The target is a DUF7793 domain-containing protein from Flavobacterium.

Target sequence: MIMIENDNYKLWIDNGLLFSVFKKPTNMTLEDAKSAIELRHSISNNQRQYWCMDLRNLKDTSDEAKKYIDENGEEFLHACAMIVNSHLMKFMVKGFNRMKNRKIPIEIFSSETDAVNWLNKMKERKD

Starting minibinder sequence: SEADIFDEGDKKLYQVIKKTMSEGLKNPGIRKVIRMAQDLAAAVKNPEKKQNYLELIPEFRAYLQ

Structure prediction before any mutation:
């Protein structure tokens, strides 16, 4: 199992999916966003990933970090499933992502099981 | 699915929530969000989408001062 981490963020590859979690409650700064994206690009090794992104420990994201993620966050991806822990978060993340012109499929879930099932379906689809 | 579509009603609710949060979650804004979620839940036919709106209501009621 390939794994990489920093103080507040961890990524690994398991059964052909990329996973990430925040290891502790996190208020994401611009530097945190840069570091997280850099780690994700590093572990991706120039291959597009099906990403299971666990956001349940993410408490806040600065405006500067949001802008950086919006501009830099879609490289090396086939699809992204986001896991959130509140109905408000699910609605607001969905709204944010649907109002942007996305290059990849992005969906929001309240459980890891549903996120993984969706990513495996996306992976089985061939174009 | 229909529940995954982010239509005009969803966009309006999103903007009202965003404004309410930026203004510090004051009671008039919270009540407006709750009313809009209730109205959208009543208007939509898809059961999952109806439930998604209904689930927002208790979260916003918890902010009332």
């Amino acid at each position: 199992m390939i794994m990489i981490e920093n103080d507040n963020y961890k990524l690994w590859i398991d059964n052909g999916l990329l996973f990430s979690v925040f290891k502790k409650p996190t208020n994401m700064t611009l530097e945190d966003a840069k570091s997280a994206i850099e780690l994700r690009h590093s572990i991706s090794n120039n291959q597009r990933q099906y990403w299971c992104m666990d956001l349940r420990n993410l408490k806040d994201t600065s405006d500067e970090a949001k802008k950086y993620i919006d501009e830099n966050g879609e490289e090396f991806l086939h699809a992204c499933a986001m896991i959130v822990n509140s109905h408000l978060m699910k609605f607001m993340v969905k709204g944010f992502n649907r109002m942007k012109n996305r290059k990849i499929p992005i969906e929001i879930f309240s459980s890891e099981t549903d996120a993984v099932n969706w990513l495996n379906k996306m992976k089985e689809r061939k174009d | 699915s229909e529940a995954d579509i982010f239509d005009e009603g969803d966009k309006k609710l999103y903007q009202v929530i965003k404004k309410t949060m930026s203004e510090g979650l004051k009671n008039p804004g919270i009540r407006k969000v709750i009313r809009m979620a209730q109205d959208l839940a009543a208007a939509v036919k898809n059961p999952e989408k109806k439930q998604n709106y209904l689930e927002l209501i208790p979260e916003f009621r918890a902010y009332l001062q």

All structures and binding effects described here are predicted by computation, and none has been measured.

The first variant carries the binder mutations p.Phe6Met, p.Gln15Asp and p.Glu55Ala. Phe6, in a loop, rests against target Phe91, Lys94, Gly95 and Arg98; Gln15, in helix 1, grazes target Met99; and Glu55, in helix 3, hydrogen-bonds to target His87. Judged against the starting sequence, the trio confers diminished predicted binding. Met6 reaches target Met99 but leaves Phe91 and Lys94, and Ala55 cannot make the hydrogen bond. Target Lys94 also trades backbone hydrogen bonds with binder Ala3 and Asp4 for a salt bridge to Asp4. A flexible methionine may replace a flat ring poorly, though the mutations cannot be separated. The starting sequence remains the parent.

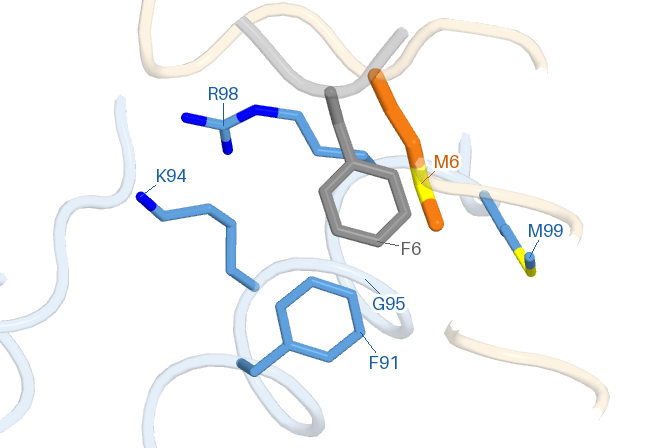
Binder p.Phe6Met is shown with the old side chain gray, the new one orange, and target Phe91, Lys94, Gly95, Arg98 and Met99 blue. Each close-up shows one of several predicted models, with close polar atoms joined by dashes; the text follows the consensus of the predictions, so the two can differ.

Next, p.Phe6His and p.Glu55Leu replace the same loop ring and the same partner of target His87. This variant's engagement with the target likely fades sharply. It has no reliably modelled position on the target, so new contacts cannot be read. One possibility is that histidine, although aromatic, is too polar for the surface beside target Phe91.

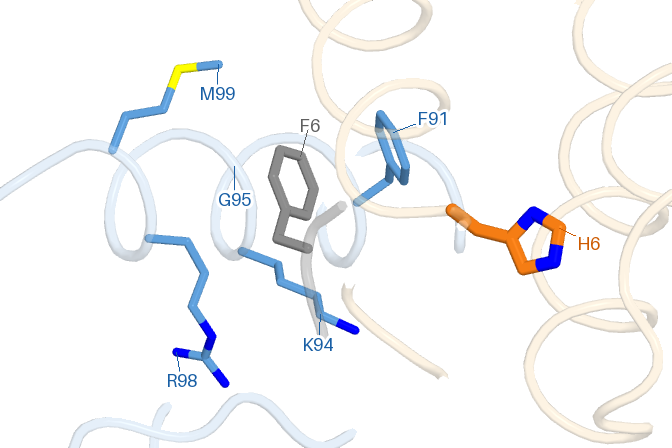
Binder p.Phe6His is overlaid on the parent's pose, beside target Phe91, Lys94, Gly95 and Arg98.

The mutations p.Leu13Arg and p.Glu59Asp alter both contacting helices. Binder Leu13 lies against target Phe91, while binder Glu59 hydrogen-bonds to the backbone of target His87 and Leu88. Probably, the pair leaves the binder holding the target much less tightly. No dependable complex emerges. Arginine would bring charge to a nonpolar contact, and aspartate, one carbon shorter than glutamate, may fall short of the backbone.

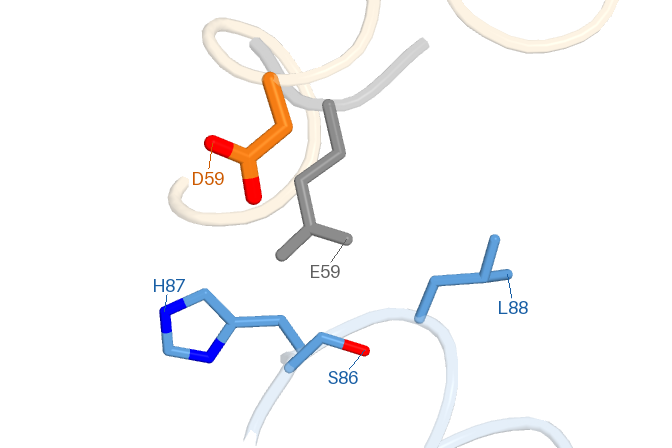
Binder p.Glu59Asp is overlaid on the parent's pose, beside target Ser86, His87 and Leu88.

With p.Asp4Ala and p.Phe6Ala, two binder loop side chains become methyl groups. Asp4 makes a backbone hydrogen bond to target Lys94, and Phe6 covers the neighboring helix surface. Relative to the parent sequence, these mutations confer weaker predicted binding. Neither alanine keeps a lasting contact, and the binder sits differently, suggesting that this loop helps set its orientation.

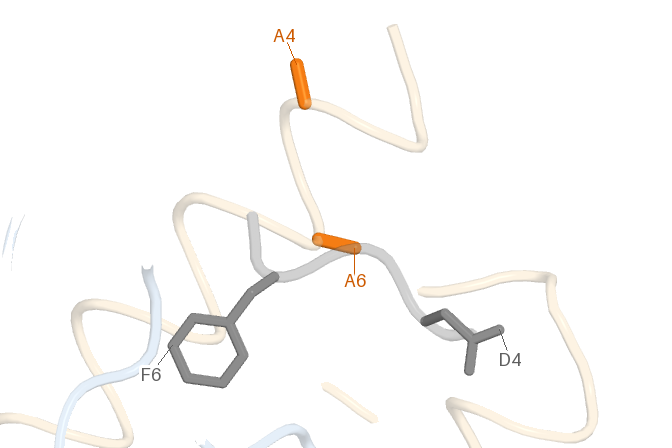
Binder p.Phe6Ala and p.Asp4Ala are shown with the parent superimposed on the variant's pose.

Another variant combines p.Gln15Phe and p.Glu55Asn, where binder Gln15 only brushes target Met99 and binder Glu55 hydrogen-bonds to target His87. Its engagement with the target likely intensifies. Phe15 now packs against that methionine, while Asn55 stays on the histidine without the hydrogen bond. Aromatic rings pair well with methionine's polarizable sulfur, a plausible source of the gain, although neither mutation is tested alone. Both enter the parent sequence.

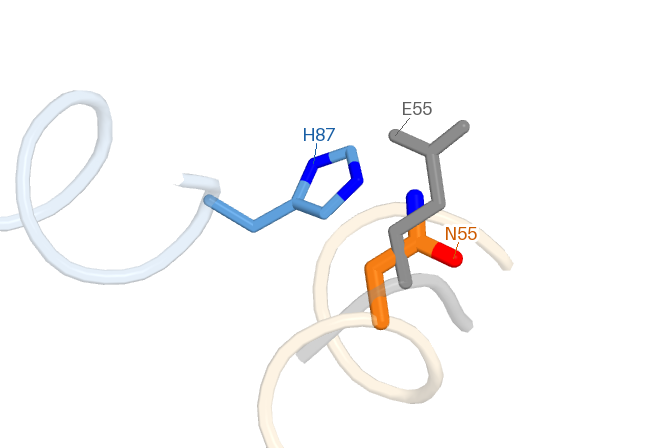
Binder p.Glu55Asn is shown beside target His87.

In binder helix 3, p.Leu56Met changes a residue touching target His87, Leu88 and Phe91, and p.Phe60Tyr changes one touching target Leu88. Probably, they leave the binder attached far less tightly. The model cannot place this variant with confidence. Both substitutions look conservative, but a snug nonpolar patch may accept neither a differently shaped chain nor an added hydroxyl.

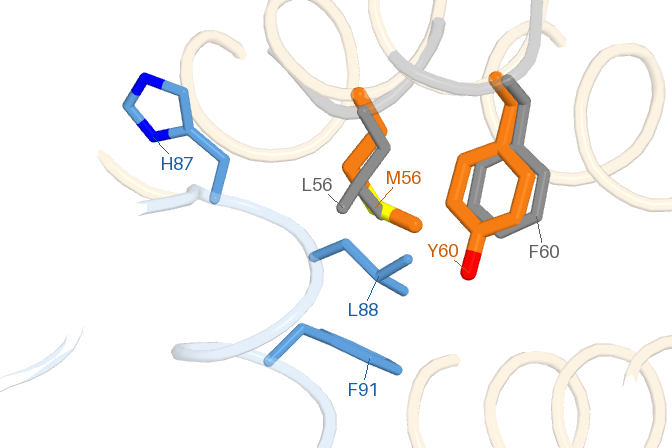
Binder p.Leu56Met and p.Phe60Tyr are overlaid on the parent's pose, beside target His87, Leu88 and Phe91.

Now consider p.Asp4Asn with p.Tyr14Gln. In the current parent, Asp4 makes its backbone hydrogen bond to target Arg98, and Tyr14, in helix 1, spreads across target Phe91, Met92, Gly95, Phe96 and Met99. Against that parent, the pair confers greatly diminished predicted binding. Asn4 only skims target Lys94, and Gln14 retains just target Met92. Binder Lys18 gains contact with that methionine, but binder Phe15 loses target Met99. Glutamine probably cannot fill the space that the tyrosine ring occupies over the target's glycine.

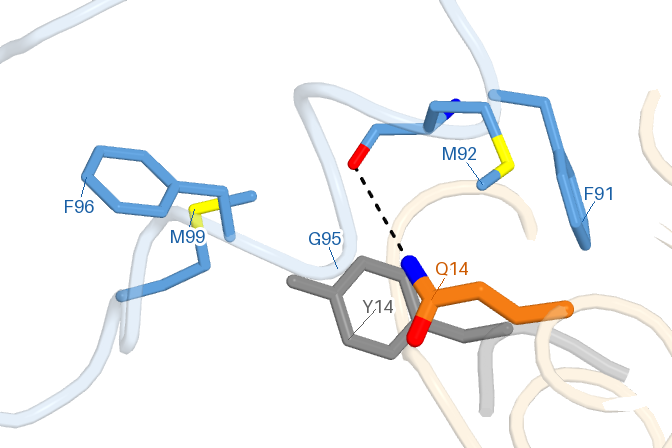
Binder p.Tyr14Gln is shown among target Phe91, Met92, Gly95, Phe96 and Met99.

The mutations p.Tyr14Glu and p.Phe15His replace adjacent binder rings, both of which touch target Met99. Engagement with the target likely falls steeply. No trustworthy arrangement is found for the complex. Burying glutamate among methionines and phenylalanines would strip water from its charge without supplying a partner, and the more polar histidine may add to the cost.

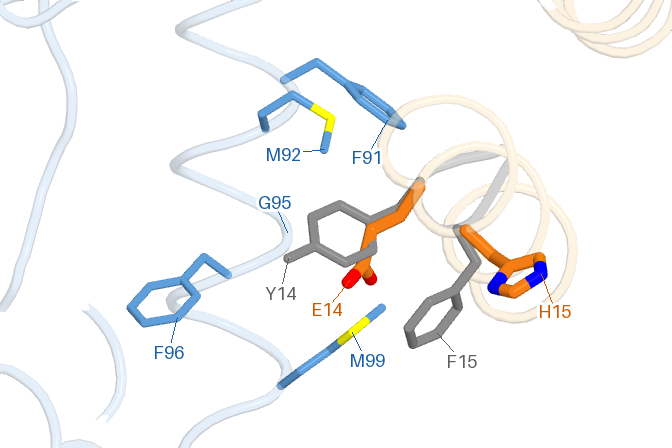
Binder p.Tyr14Glu and p.Phe15His are overlaid on the parent's pose, near target Phe91, Met92, Phe96 and Met99.

The following variant brings together p.Ile5Gln, p.Ile17Tyr and p.Glu59Trp. In the binder, loop residue Ile5 grazes target Arg98, Ile17 of helix 1 nestles among target Leu88, Phe91 and Met92, and Glu59 lies against target Ser86 and His87 while bonding to the backbone there. Probably, this variant binds much less tightly. It adopts another pose, with Gln5 hydrogen-bonding to target His87, Tyr17 to the backbone of target Met92, and Trp59 resting on target Val93 and Phe96. The bulky rings may not fit the original arrangement, and new contacts need not repay those lost.

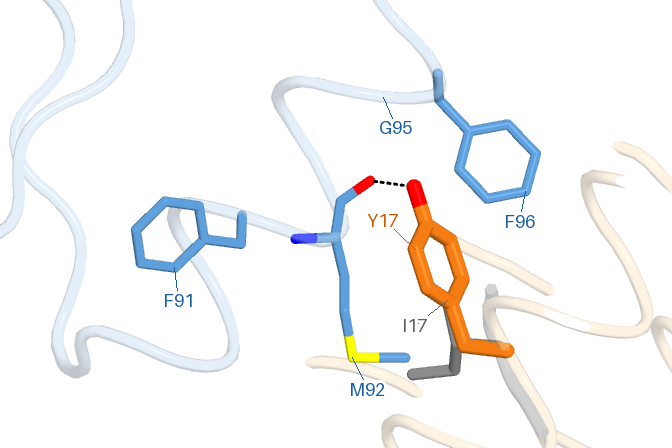
Binder p.Ile17Tyr is shown near target Phe91, Met92, Gly95 and Phe96, with the parent superimposed on the variant's pose.

Pairing p.Phe6Met with p.Ile17Asn changes the binder's loop ring and its helix 1 isoleucine, which share target Phe91 as a partner. Compared with the parent sequence, the pair confers much poorer predicted binding. The binder's placement is uncertain. Asparagine would put a polar amide against target Leu88, Phe91 and Met92, possibly compounding the removal of the ring.

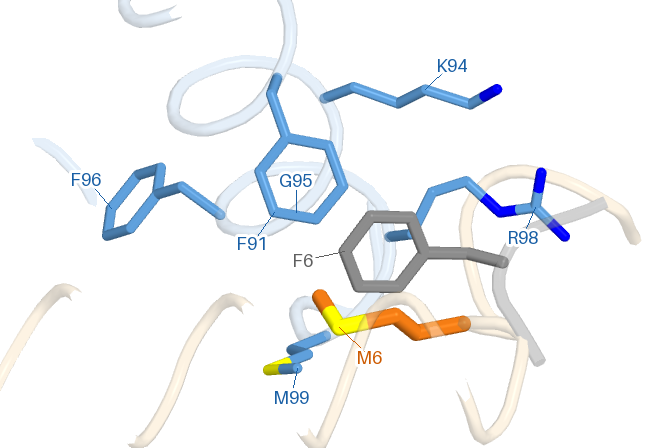
Binder p.Phe6Met is overlaid on the parent's pose, near target Phe91, Lys94, Gly95 and Arg98.

In p.Lys11Arg and p.Glu59Lys, one binder charge is kept and another reversed. Lys11, in helix 1, leans on target Met99, and Glu59 bonds to the backbone of target His87 and Leu88. This variant's engagement likely weakens drastically, and the model settles on no credible pose. Exposed backbone NH groups at the start of a helix welcome a carboxylate, whereas charged lysine cannot accept their hydrogen bonds. That makes position 59 the likelier cause, without excluding position 11.

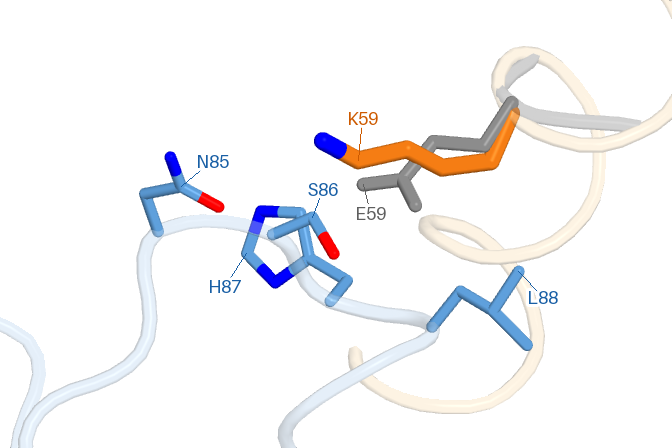
Binder p.Glu59Lys is overlaid on the parent's pose, beside target Asn85, Ser86, His87 and Leu88.

The combination of p.Leu56Met and p.Phe60Asp returns to the helix 3 residues that pack around target Leu88. Probably, it leaves the binder with a far looser hold. There is no reliable structure to inspect, but aspartate would be a poor neighbor for leucine. Because both variants at position 60 also carry p.Leu56Met, the separate importance of binder Phe60 is unresolved.

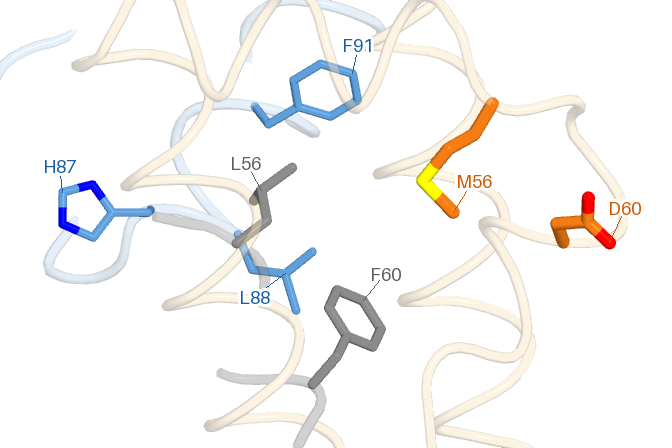
Binder p.Leu56Met and p.Phe60Asp are overlaid on the parent's pose, beside target His87, Leu88 and Phe91.

Next come p.Phe6Lys and p.Leu56Glu, at binder positions that reach target Phe91 from the loop and from helix 3. Judged against the parent sequence, they confer severely reduced predicted binding. The complex cannot be modelled with any assurance. Both mutations bring charge toward an aromatic surface, which presumably suits the original hydrocarbon side chains better.

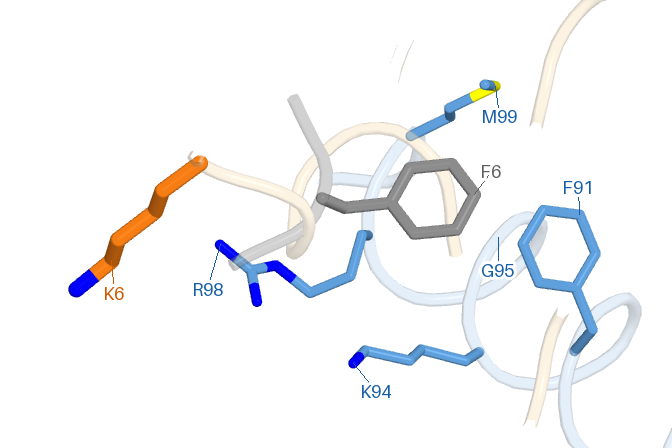
Binder p.Phe6Lys is overlaid on the parent's pose, near target Phe91, Lys94, Gly95 and Arg98.

The mutations p.Lys18Glu and p.Tyr63Lys affect binder helices 1 and 3, where Lys18 just reaches target Met92 and Tyr63 brushes target Leu88. The variant's engagement with the target likely strengthens. Glu18 forms a salt bridge with target Lys66, Lys63 remains a marginal contact, and binder Asp10 settles against target Phe91. Pairing opposite charges at the rim may add attraction without disturbing the nonpolar center, though either mutation could contribute. Both are carried into the parent sequence.

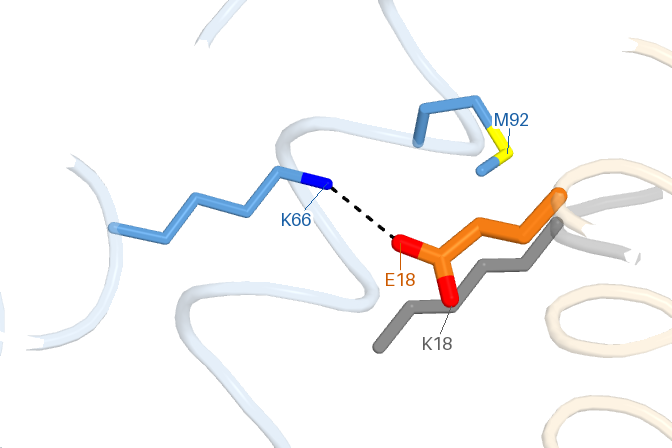
Binder p.Lys18Glu is shown with target Lys66 and Met92.

The next set is p.Ser22Lys, p.Lys26Thr and p.Asn55Asp. Binder Ser22, in helix 1, and Lys26, in a loop, have no persistent target contact, while Asn55 rests on target His87. Probably, the set leaves the binder gripping the target more tightly. Lys22 forms a salt bridge with target Asp63, Thr26 stays clear of the interface, and Asp55 keeps the histidine contact. Binder Asp10 and Tyr14 both lose touch with target Phe91. The added charge pair may outweigh those losses, but its share is not isolated. All three mutations join the parent sequence.

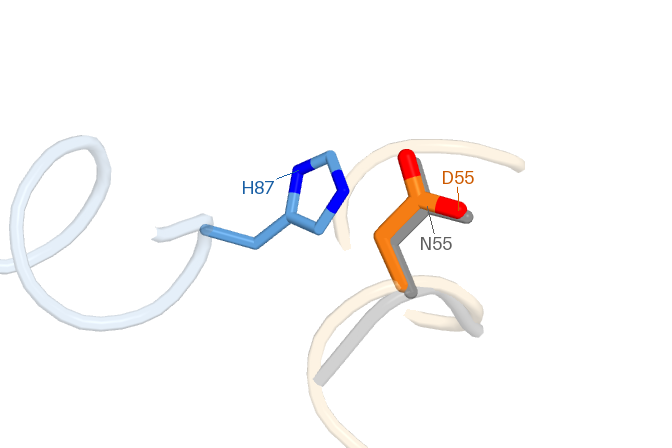
Binder p.Asn55Asp is shown beside target His87.

With p.Phe6Leu and p.Lys22Gln, the binder exchanges its loop ring, now spanning target Phe91, Lys94, Gly95, Arg98 and Met99, and its partner for target Asp63. Set against the parent sequence, the pair confers diminished predicted binding. Leu6 keeps only target Arg98 and Met99, and neutral Gln22 scarcely meets the aspartate. Binder Asp4 gains a salt bridge to target Lys94, and binder Tyr14 reaches target Phe96, but these apparently do not offset the lost packing and charge pairing.

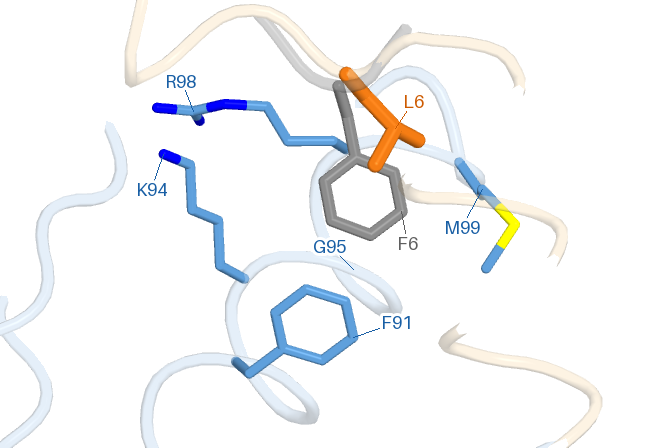
Binder p.Phe6Leu is shown with target Phe91, Lys94, Gly95, Arg98 and Met99.

Along binder helix 1 lie p.Tyr14Gln, p.Glu18Val and p.Lys22Gly. Tyr14 covers target Met92, Gly95 and Met99; Glu18 pairs with target Lys66, though close to the like charge of target Asp63; and Lys22 pairs with that aspartate. Engagement with the target likely drops a long way. No convincing pose results. Removing the ring and the charges probably costs both packing and attraction, and glycine may also loosen the helix.

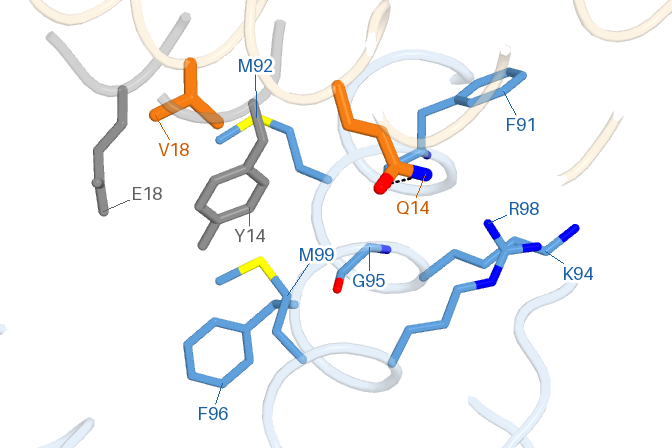
Binder p.Tyr14Gln and p.Glu18Val are overlaid on the parent's pose, near target Phe91, Met92, Gly95 and Met99.

The mutations p.Phe6Met and p.Leu56Val change the binder ring over target Phe91 and Gly95 and the binder leucine against target His87, Leu88 and Phe91. Probably, they leave the binder holding on far less tightly. Met6 again misses target Phe91 and Lys94, and Val56 reaches only target Phe91. Binder Glu59 gains packing against target Leu88, while binder Lys11 loses target Met99. Valine's shorter reach and methionine's lack of a ring suggest that shape matters here as well as hydrophobicity.

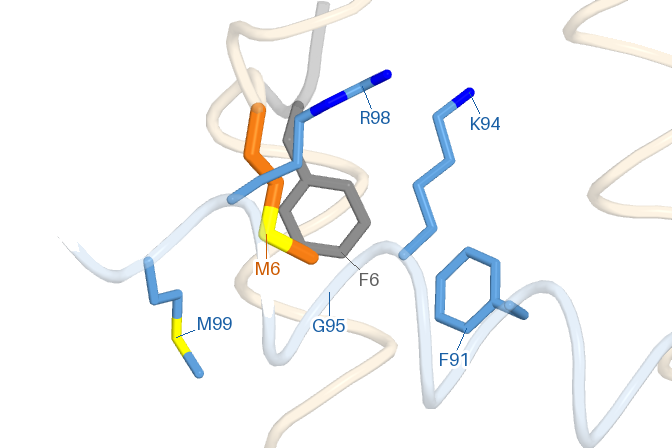
Binder p.Phe6Met is shown with target Phe91, Lys94, Gly95, Arg98 and Met99.

The best design overall is the standing parent sequence, which differs from the start by p.Gln15Phe, p.Lys18Glu, p.Ser22Lys, p.Lys26Thr, p.Glu55Asp and p.Tyr63Lys. It is predicted to bind far better than the start, through a confidently modelled interface.

Final sequence: SEADIFDEGDKKLYFVIEKTMKEGLTNPGIRKVIRMAQDLAAAVKNPEKKQNYLDLIPEFRAKLQ

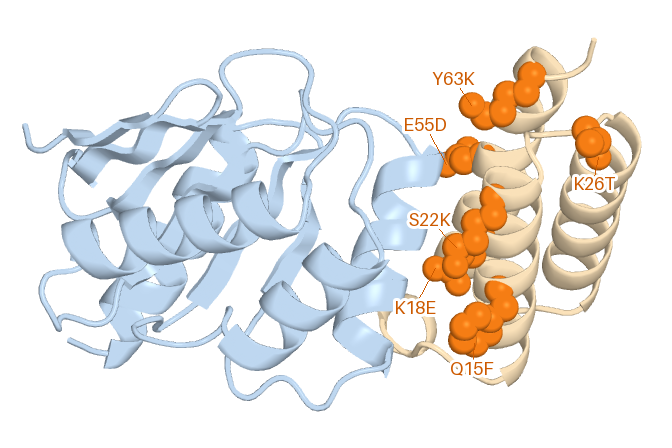
The final complex is shown with the target pale blue, the binder pale orange, and side chains that differ from the start as orange spheres.

The predictions favor a binder that closely covers the target's helical face from His87 to Met99. On the binder, that means aromatic rings at positions 6 and 14, over target Gly95, and well-fitted nonpolar side chains at Leu13, Ile17, Leu56 and Phe60, around target Leu88, Phe91 and Met92. Glutamate at binder position 59 appears to have the reach and charge for the backbone of target His87 and Leu88. At the edges, the favored design places Phe15 against target Met99, Glu18 opposite target Lys66 and Lys22 opposite target Asp63, while position 55 accepts asparagine or aspartate without a hydrogen bond to target His87.

The predictions disfavor charged or polar replacements in the nonpolar center, removal of its rings, and shortening, enlarging or reversing the charge of binder Glu59. Even mild hydrophobic swaps at binder positions 6 and 56 appear only in variants predicted to bind more weakly. Since every variant combines mutations, each of these preferences remains an inference from the combinations tried.